# Antibody Fv changes against a Rhodococcus antitoxin

Target, the Rhodococcus antitoxin: MLTYPEELSVTVRRVQDTIERIVGNGSVHGIRISVTPTGRIVALEIPPEAYNWSPDVLATRITAAHDLASADADEQARYARVELADDLRIRRIVSGIGQR

Starting Fv (VH and VL, each numbered sequentially): VH: EVQLVESGAEVKKPGSSVKVSCKASGGTFRLYIITWVRQAPGQGLEWVGGFRIMRGIANYAQKFQGRVTITADESTSTAYMELTSLTSEDTAVYYCARLDLATLDGLDPWGQGTLVTVSS VL: DIQLTQSPSSLSASVGDRVTITCQASQDLSDDVNWYQQKPGKAPNLLIYDAYYLHTGVPSRFRGSGSGTDFTFTISSLQPEDIATYYCQQEGLKTATFGQGTRLEIK

Backbone model:
Amino acid sequence: MLTYPEELSVTVRRVQDTIERIVGNGSVHGIRISVTPTGRIVALEIPPEAYNWSPDVLATRITAAHDLASADADEQARYARVELADDLRIRRIVSGIGQR
Amino acid sequence: EVQLVESGAEVKKPGSSVKVSCKASGGTFRLYIITWVRQAPGQGLEWVGGFRIMRGIANYAQKFQGRVTITADESTSTAYMELTSLTSEDTAVYYCARLDLATLDGLDPWGQGTLVTVSS
Amino acid sequence: DIQLTQSPSSLSASVGDRVTITCQASQDLSDDVNWYQQKPGKAPNLLIYDAYYLHTGVPSRFRGSGSGTDFTFTISSLQPEDIATYYCQQEGLKTATFGQGTRLEIK
Repeated sequence: MLTYPEELSVTVRRVQDTIERIVGNGSVHGIRISVTPTGRIVALEIPPEAYNWSPDVLATRITAAHDLASADADEQARYARVELADDLRIRRIVSGIGQR
Repeated sequence: EVQLVESGAEVKKPGSSVKVSCKASGGTFRLYIITWVRQAPGQGLEWVGGFRIMRGIANYAQKFQGRVTITADESTSTAYMELTSLTSEDTAVYYCARLDLATLDGLDPWGQGTLVTVSS
Repeated sequence: DIQLTQSPSSLSASVGDRVTITCQASQDLSDDVNWYQQKPGKAPNLLIYDAYYLHTGVPSRFRGSGSGTDFTFTISSLQPEDIATYYCQQEGLKTATFGQGTRLEIK
């Protein structure tokens, strides 16, 4: 997969920096959660009507919102890794042409 | 327009096992809970269990705990329900249905149902 | 496991009547109750989600209400095609318990 060690290093760092900034979002019944690709919660909004929910229902709705946010973060991370794979493929092609 | 298509009817002997499949087309399978519901002749709907695709987590009704295994294969968008140690009381139509985590708007769609008949 | 108890178990009514079915939960479900119609030989159809929202294409004569432990399903003017069994269902990530059903017949 490596064609140029220095260009690979820059590309990998760029993708890692992109992934580290990813925030996935999910919403269920007015619960809004934002998470990192590792599932760490960086924002949680609980609507006023949640004060009337049973604890079990609140826990269920938070869990569902977290699942949606995690799926969103995973999809964003997947696109970033696809960009890396495509970039490395193109660099190998260009590298082969330039060395002639 | 999500569709769920189940495997065909089965005739089983007591003490054996059955595995019913439920293939989803359309939508985002990863965001589903695939729910299994059975209905014995002349009886009501009975929840058997469900599978959260994204987490790989199964939940079972207490009545079926220890006899049922629900799984899924994301690569084929197919869920499975296996019920073991069959008795005549397990004769029923077995439905799969989808809960979409993106909406939480109830079970829709349903599969067409799979008749499982347990007889000697 | 959550228990859902429907009342009545069966009823007969005339075309044009208002029909009411209740569903009582063993614990507070907030508004996480759905209603289904099932005709003989068919899979159930979703009618109402989150206690009161009509599913796409469901006629406006169907209505749901309630929250907590007590839920109500109403047909404002019964039609011949409403002959079916009706189910309430608890919606959740872990469970999806159904009521025992209410068989509706037309006189």

All structures here are computed, and the binding outcomes come from assessing those predicted interfaces, not from measurement.

## Candidate 1

Relative to the starting design, VH p.Arg55Tyr/p.Leu104Ile with VL p.Asp28Ser/p.Asp50Leu greatly weakens the predicted association. No reliable pose emerges. The original residues all touch the target, notably VH Arg55 in CDR-H2, which salt-bridges target Asp67 and hydrogen-bonds to its His66 and Ser70. Tyrosine cannot supply that charge, though any of the changes could contribute.

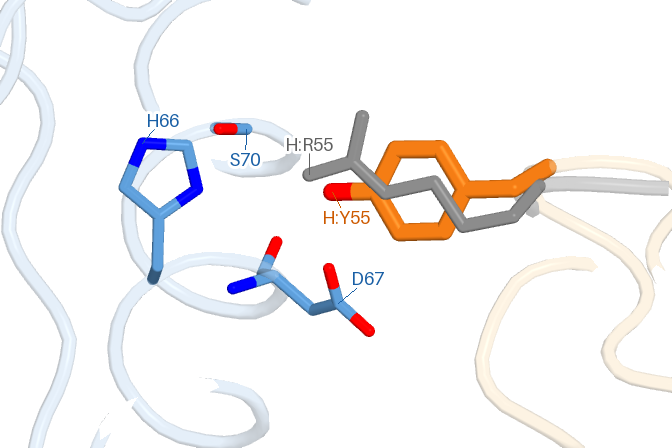
VH p.Arg55Tyr overlaid on the earlier pose near target His66, Asp67 and Ser70, with the old side chain gray, the new orange and target residues blue. Dashes in these pictures mark polar contacts in a single prediction; a bond that most other predictions lack is treated as absent in the text.

## Candidate 2

With VH p.Ala102Ser and VL p.Leu29Ile/p.Tyr53Arg/p.Gly92Asn, predicted binding goes up. The new residues make little contact, although VL Asn92 in CDR-L3 now grazes target Val57 and Thr60. The pose shifts, and VH Arg52 and Arg55 gain hydrogen bonds to target Thr63 while some other contacts lapse. Reseating may explain the gain. This becomes the working design.

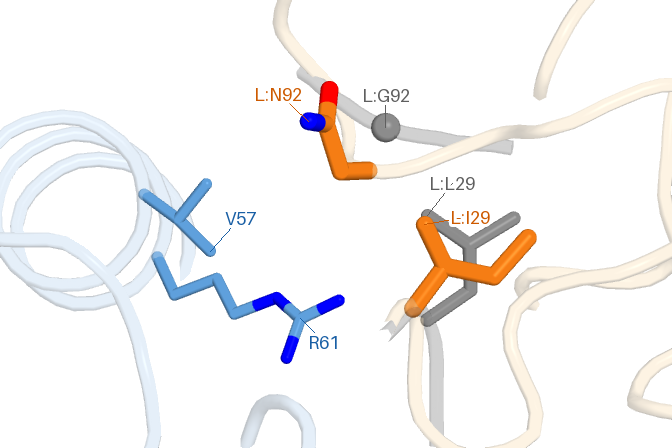
VL p.Leu29Ile/p.Gly92Asn near target Val57 and Arg61, with the old binder overlaid on the new pose.

## Candidate 3

Due to VH p.Leu31Pro/p.Arg55Ser, the modelled interaction is undermined. Serine is too short and uncharged to reproduce Arg55's hydrogen bonds and salt bridge, and only brushes target Asp67. In CDR-H1, Pro31 keeps target Leu68 but loses Ala71. The pose also moves, costing VH Arg30 its bridge to target Asp74.

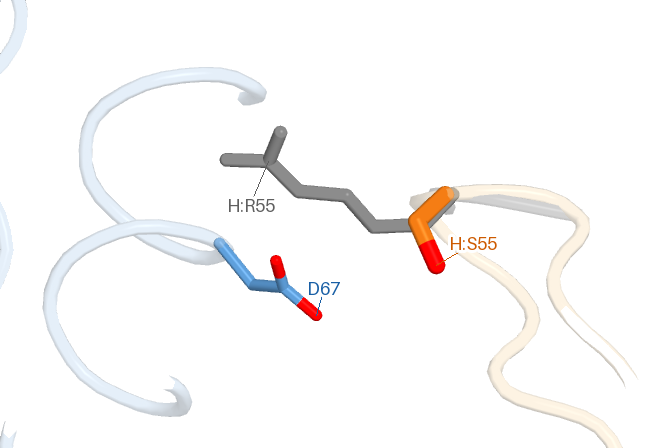
VH p.Arg55Ser beside target Asp67, with the old binder overlaid on the new pose.

## Candidate 4

The prediction for VH p.Met54Ile is affinity-reducing. This CDR-H2 residue keeps its packing on target Asp67 and adds Ala71, but VH Arg30, VH Arg55 and VL Lys94 each lose a contact. Branching close to the backbone may suit this helix surface less well than flexible methionine does.

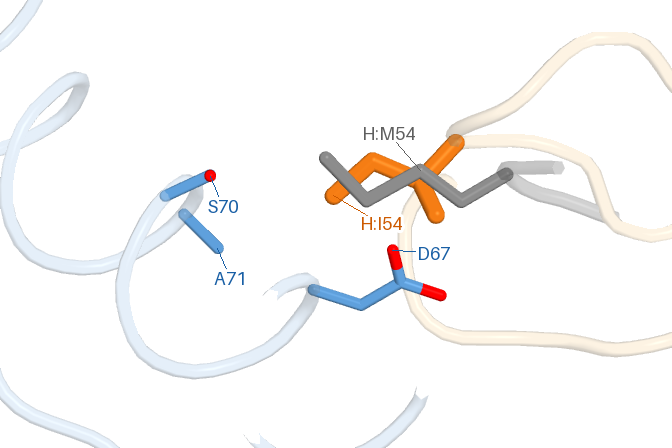
VH p.Met54Ile beside target Asp67, Ser70 and Ala71.

## Candidate 5

VH p.Ser102Glu comes out as inconsequential for predicted binding. The longer CDR-H3 side chain packs against target Leu68, which serine only skims, but its charge finds no partner. Serine stays.

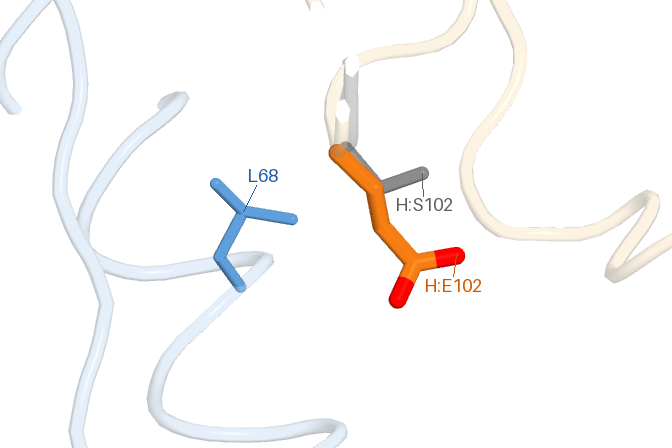
VH p.Ser102Glu beside target Leu68.

## Candidate 6

Upon VH p.Arg30Thr/p.Leu101Arg with VL p.Asp32His/p.Asn92Gly, the complex is predicted to form far less readily. The model finds no dependable pose. The changes remove the charges that pair VH Arg30 with target Asp74 and VL Asp32 with target Arg61. They also put a charge where CDR-H3 Leu101 rests on target Ala64, plausibly a poor match.

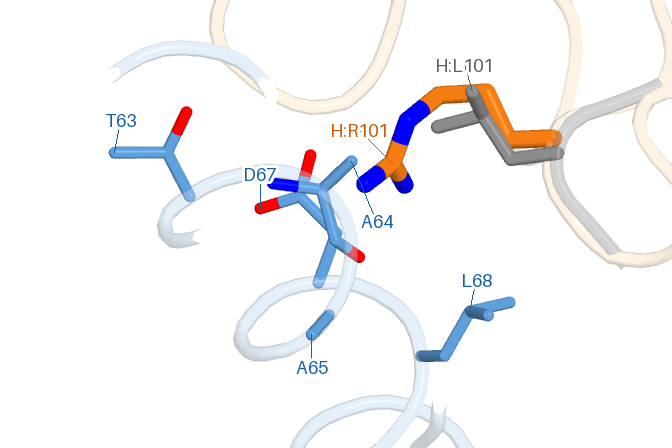
VH p.Leu101Arg overlaid on the earlier pose near target Ala64, Asp67 and Leu68.

## Candidate 7

Relative to the working design, VL p.Asp32Ala/p.Glu91Gln strengthens the predicted association. That happens even though CDR-L1 position 32 gives up its salt bridge to target Arg61, and position 91 makes no steady contact either way. VH Met54 gains packing on target Ser70 and Ala71, and VL Asp31 and Asp50 now engage Arg61. Perhaps the region had more acid than it needed. Both changes carry forward.

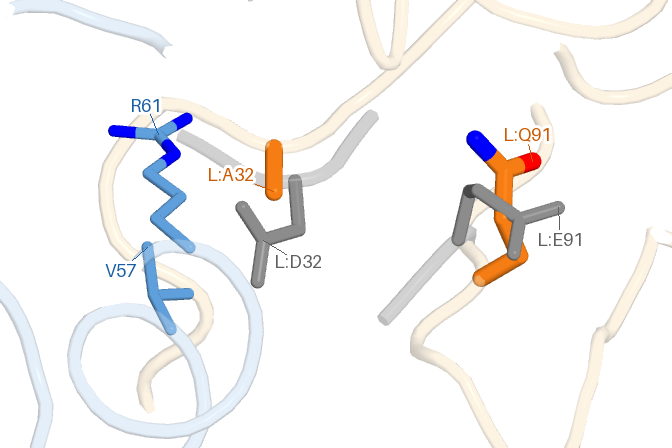
VL p.Asp32Ala/p.Glu91Gln near target Val57 and Arg61, with the old binder overlaid on the new pose.

## Candidate 8

With VL p.Ser30Asp/p.Asp31Glu/p.Asp50Ser/p.Asn92Lys, predicted binding goes down. Position 30 in CDR-L1 still hydrogen-bonds to target Ser54 but stops packing on Trp53 and Val57. Lys92 loses asparagine's hydrogen bond to target Asp56 and packing on Thr60, despite its complementary charge. Positions 31 and 50 both let go of target Arg61.

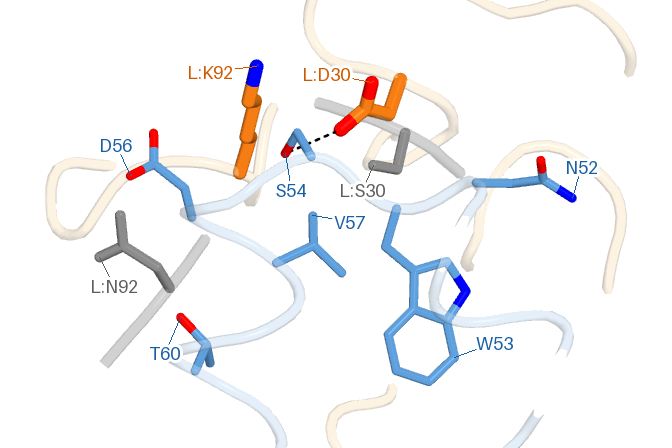
VL p.Ser30Asp/p.Asn92Lys near target Trp53, Ser54, Asp56, Val57 and Thr60.

## Candidate 9

Under VL p.Asp31Glu/p.Asp50Ile, the modelled interaction is essentially undisturbed. Both salt bridges to target Arg61 disappear, while Ile50 in CDR-L2 trades a hydrogen bond to target His29 for packing. Those bridges look dispensable, which points toward positions 30 and 92 in candidate 8. The working design is unchanged.

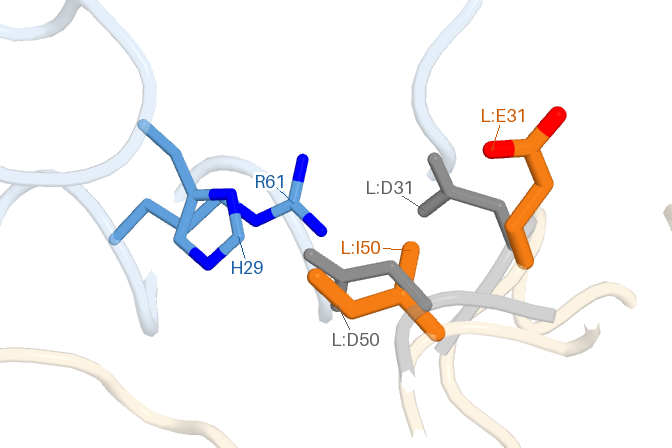
VL p.Asp31Glu/p.Asp50Ile near target His29 and Arg61.

## Candidate 10

The prediction for VH p.Arg55Asn/p.Thr103Ile is strongly affinity-reducing. Asn55 has no steady contact where arginine bridges to target Asp67, and CDR-H3 position 103 loses its backbone hydrogen bond to target His29. Extra packing by VH Leu31 and Leu101 apparently cannot make up for those polar contacts.

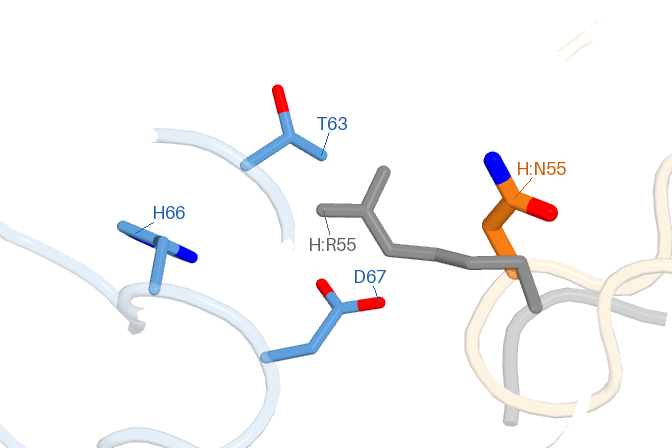
VH p.Arg55Asn near target Thr63, His66 and Asp67.

## Candidate 11

VL p.Ala32Phe/p.Asn92Gly is predicted to be highly detrimental. No trustworthy pose remains. A phenyl ring may crowd target Val57 and Arg61, which alanine just reaches, while glycine lacks the side chain that Asn92 presents to target Asp56 and Thr60.

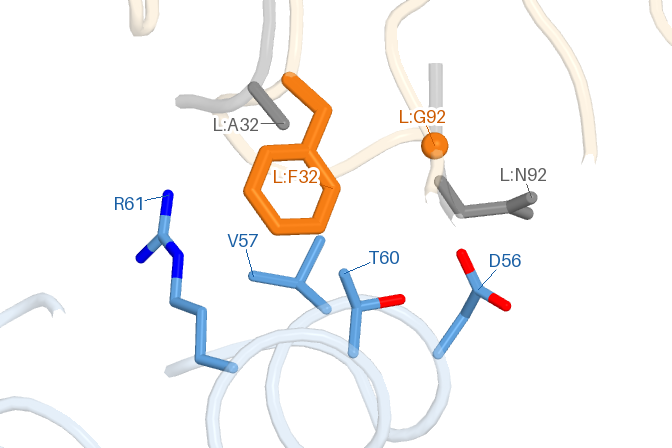
VL p.Ala32Phe/p.Asn92Gly overlaid on the earlier pose near target Asp56, Val57, Thr60 and Arg61.

## Candidate 12

Upon VH p.Met54Leu/p.Ser102Leu, the modelled complex forms less readily. Leu54 keeps target Asp67 and Ala71 but misses Ser70, and Leu102 makes less contact with target Leu68 than serine does. Neighboring VH Leu101 and Leu104 also lose packing, so greasier side chains need not fit better.

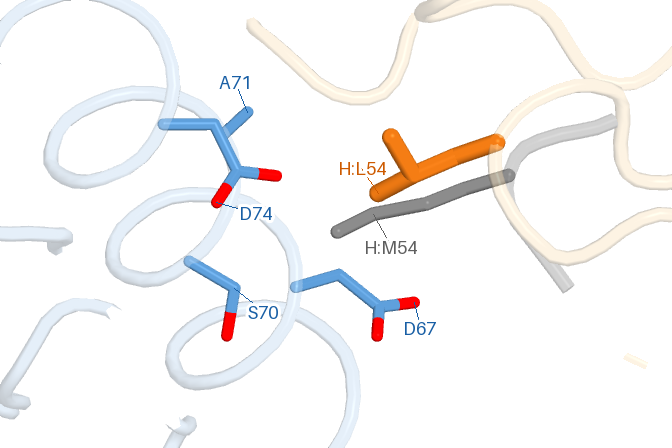
VH p.Met54Leu beside target Asp67, Ser70, Ala71 and Asp74.

## Candidate 13

Relative to the working design, VH p.Leu101Ile/p.Ser102Glu with VL p.Asp28Gln/p.Asp31Glu sharply weakens the predicted association. Both VH positions still pack against the target, but CDR-L1 Gln28 leaves target Ser54 and Glu31 drops the bridge to Arg61. Each glutamate is tolerated in an earlier candidate, so suspicion falls on positions 28 and 101, or on the combination.

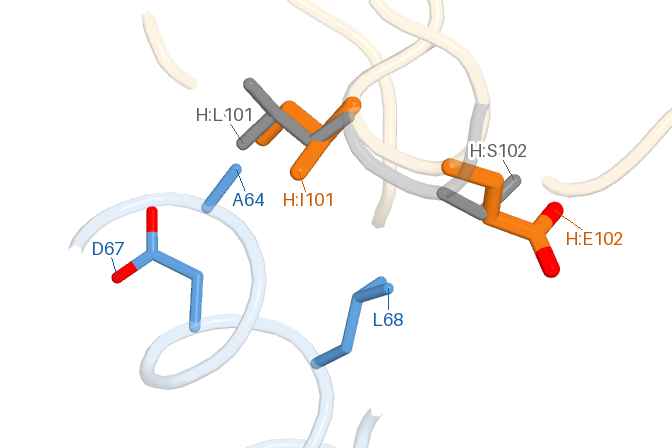
VH p.Leu101Ile/p.Ser102Glu near target Ala64, Asp67 and Leu68.

## Candidate 14

With VH p.Leu101Gln/p.Leu104Tyr and VL p.Asp28Met/p.Ile29Leu, predicted binding falls steeply. The model cannot settle on a pose. CDR-H3 Leu104 ordinarily nestles among target Val28, His29, Arg61 and Ala64, where tyrosine may be too large. VH Leu101's packing on target Asp67 and VL Asp28's on Ser54 are also at stake.

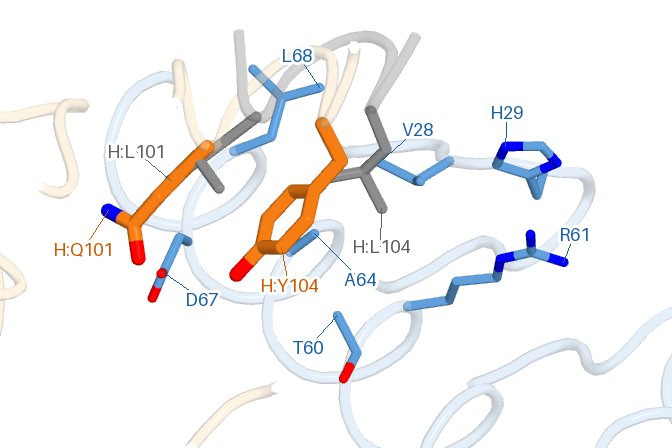
VH p.Leu101Gln/p.Leu104Tyr near target Val28, His29, Arg61, Ala64 and Asp67.

## Candidate 15

Due to VL p.Asp28His/p.Ser30Val, the modelled interaction is severely undermined. There is no credible pose to inspect. Both original residues contact target Ser54, and Ser30 also lies against Trp53 and Val57. This close approach seems to suit small polar side chains better than a ring or a branched hydrocarbon.

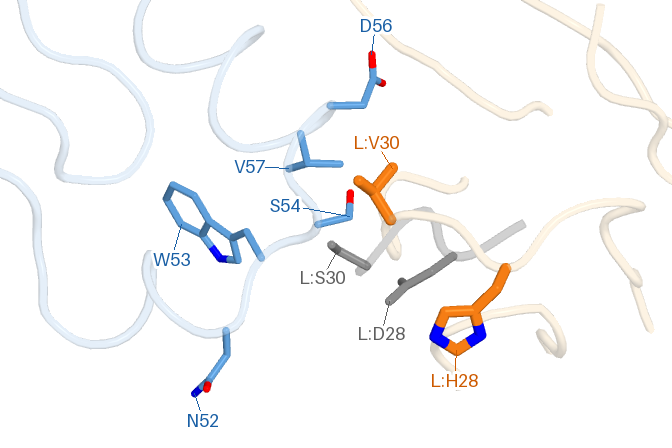
VL p.Asp28His/p.Ser30Val overlaid on the earlier pose near target Trp53, Ser54 and Val57.

## Candidate 16

The prediction for VH p.Met54Tyr is affinity-enhancing. Tyrosine retains methionine's packing on target Asp67, Ser70 and Ala71, and adds hydrogen bonds to Asp74 and to the backbone of Ser70 and Ala71. A flat ring tipped with a hydroxyl plausibly offers what isoleucine and leucine cannot. This becomes the working design.

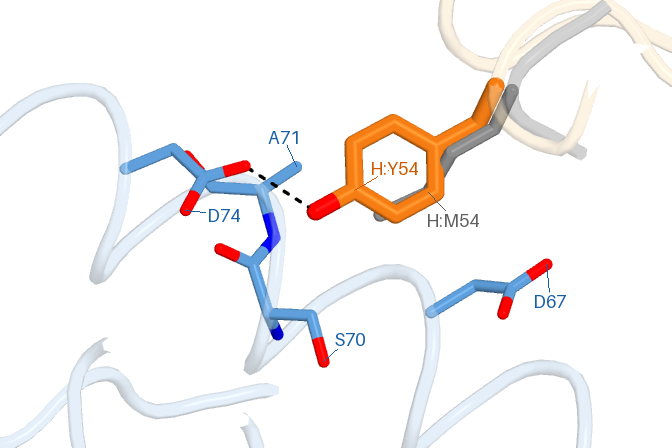
VH p.Met54Tyr beside target Asp67, Ser70, Ala71 and Asp74.

## Candidate 17

VL p.Ala96Val proves inconsequential in the prediction. Neither side chain at this CDR-L3 position steadily touches the target, and alanine stays.

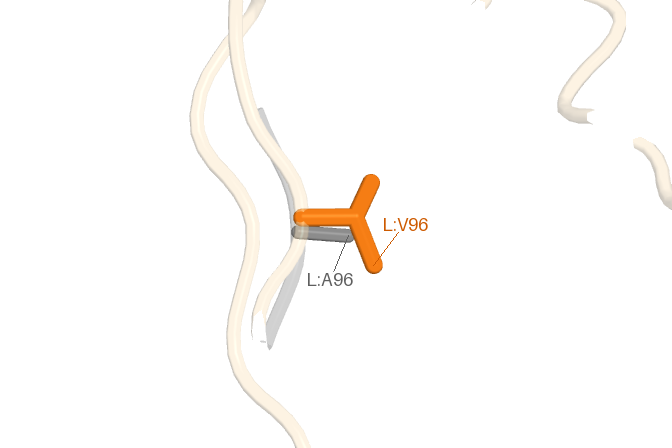
VL p.Ala96Val, with no target residue close enough to draw.

## Candidate 18

Upon VH p.Arg30Lys/p.Arg52Trp, the complex is predicted to form about as readily. Lys30 loses arginine's salt bridge to target Glu75 and only grazes Ala71. In CDR-H2, Trp52 exchanges a salt bridge to target Asp67 for a hydrogen bond and packs on Thr63, perhaps offsetting the losses. Neither change is kept.

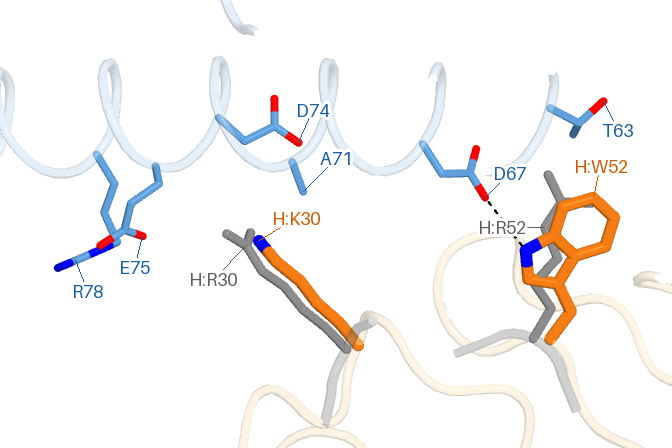
VH p.Arg30Lys/p.Arg52Trp near target Thr63, Asp67, Ala71 and Glu75.

## What the predictions favor

Candidate 16 is the best design overall, with a confidently modelled interface and far better predicted binding than the start. It carries VH p.Met54Tyr/p.Ala102Ser and VL p.Leu29Ile/p.Asp32Ala/p.Tyr53Arg/p.Glu91Gln/p.Gly92Asn.

Final sequence: VH: EVQLVESGAEVKKPGSSVKVSCKASGGTFRLYIITWVRQAPGQGLEWVGGFRIYRGIANYAQKFQGRVTITADESTSTAYMELTSLTSEDTAVYYCARLDLSTLDGLDPWGQGTLVTVSS VL: DIQLTQSPSSLSASVGDRVTITCQASQDISDAVNWYQQKPGKAPNLLIYDAYRLHTGVPSRFRGSGSGTDFTFTISSLQPEDIATYYCQQQNLKTATFGQGTRLEIK

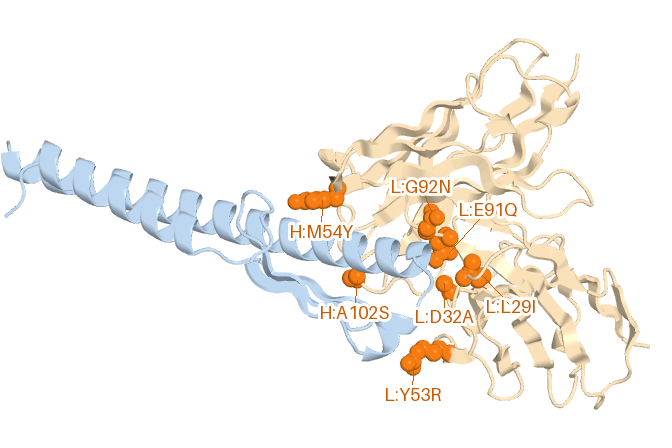
The final complex, with the target pale blue, the binder pale orange and side chains that differ from the start as orange spheres.

Along the target helix bearing Asp67, the predictions favor a long, positive arginine at VH 55 and a tyrosine at VH 54 that both packs and hydrogen-bonds. Leucines at VH 101 and 104 supply nonpolar packing. Around target Trp53 through Thr60, they favor compact polar residues: VL Asp28, Ser30 and Asn92. Only the preference at VH 54 rests on single changes, while the others are inferred from combinations.

The models argue against branched aliphatic residues at VH 54, losing the charge at VH 55, and probably extra bulk at VH 104 or VL 32. Salt bridges to target Arg61, and those from VH 30 and 52, appear more negotiable, so judge each charge pair by how well its surroundings fit.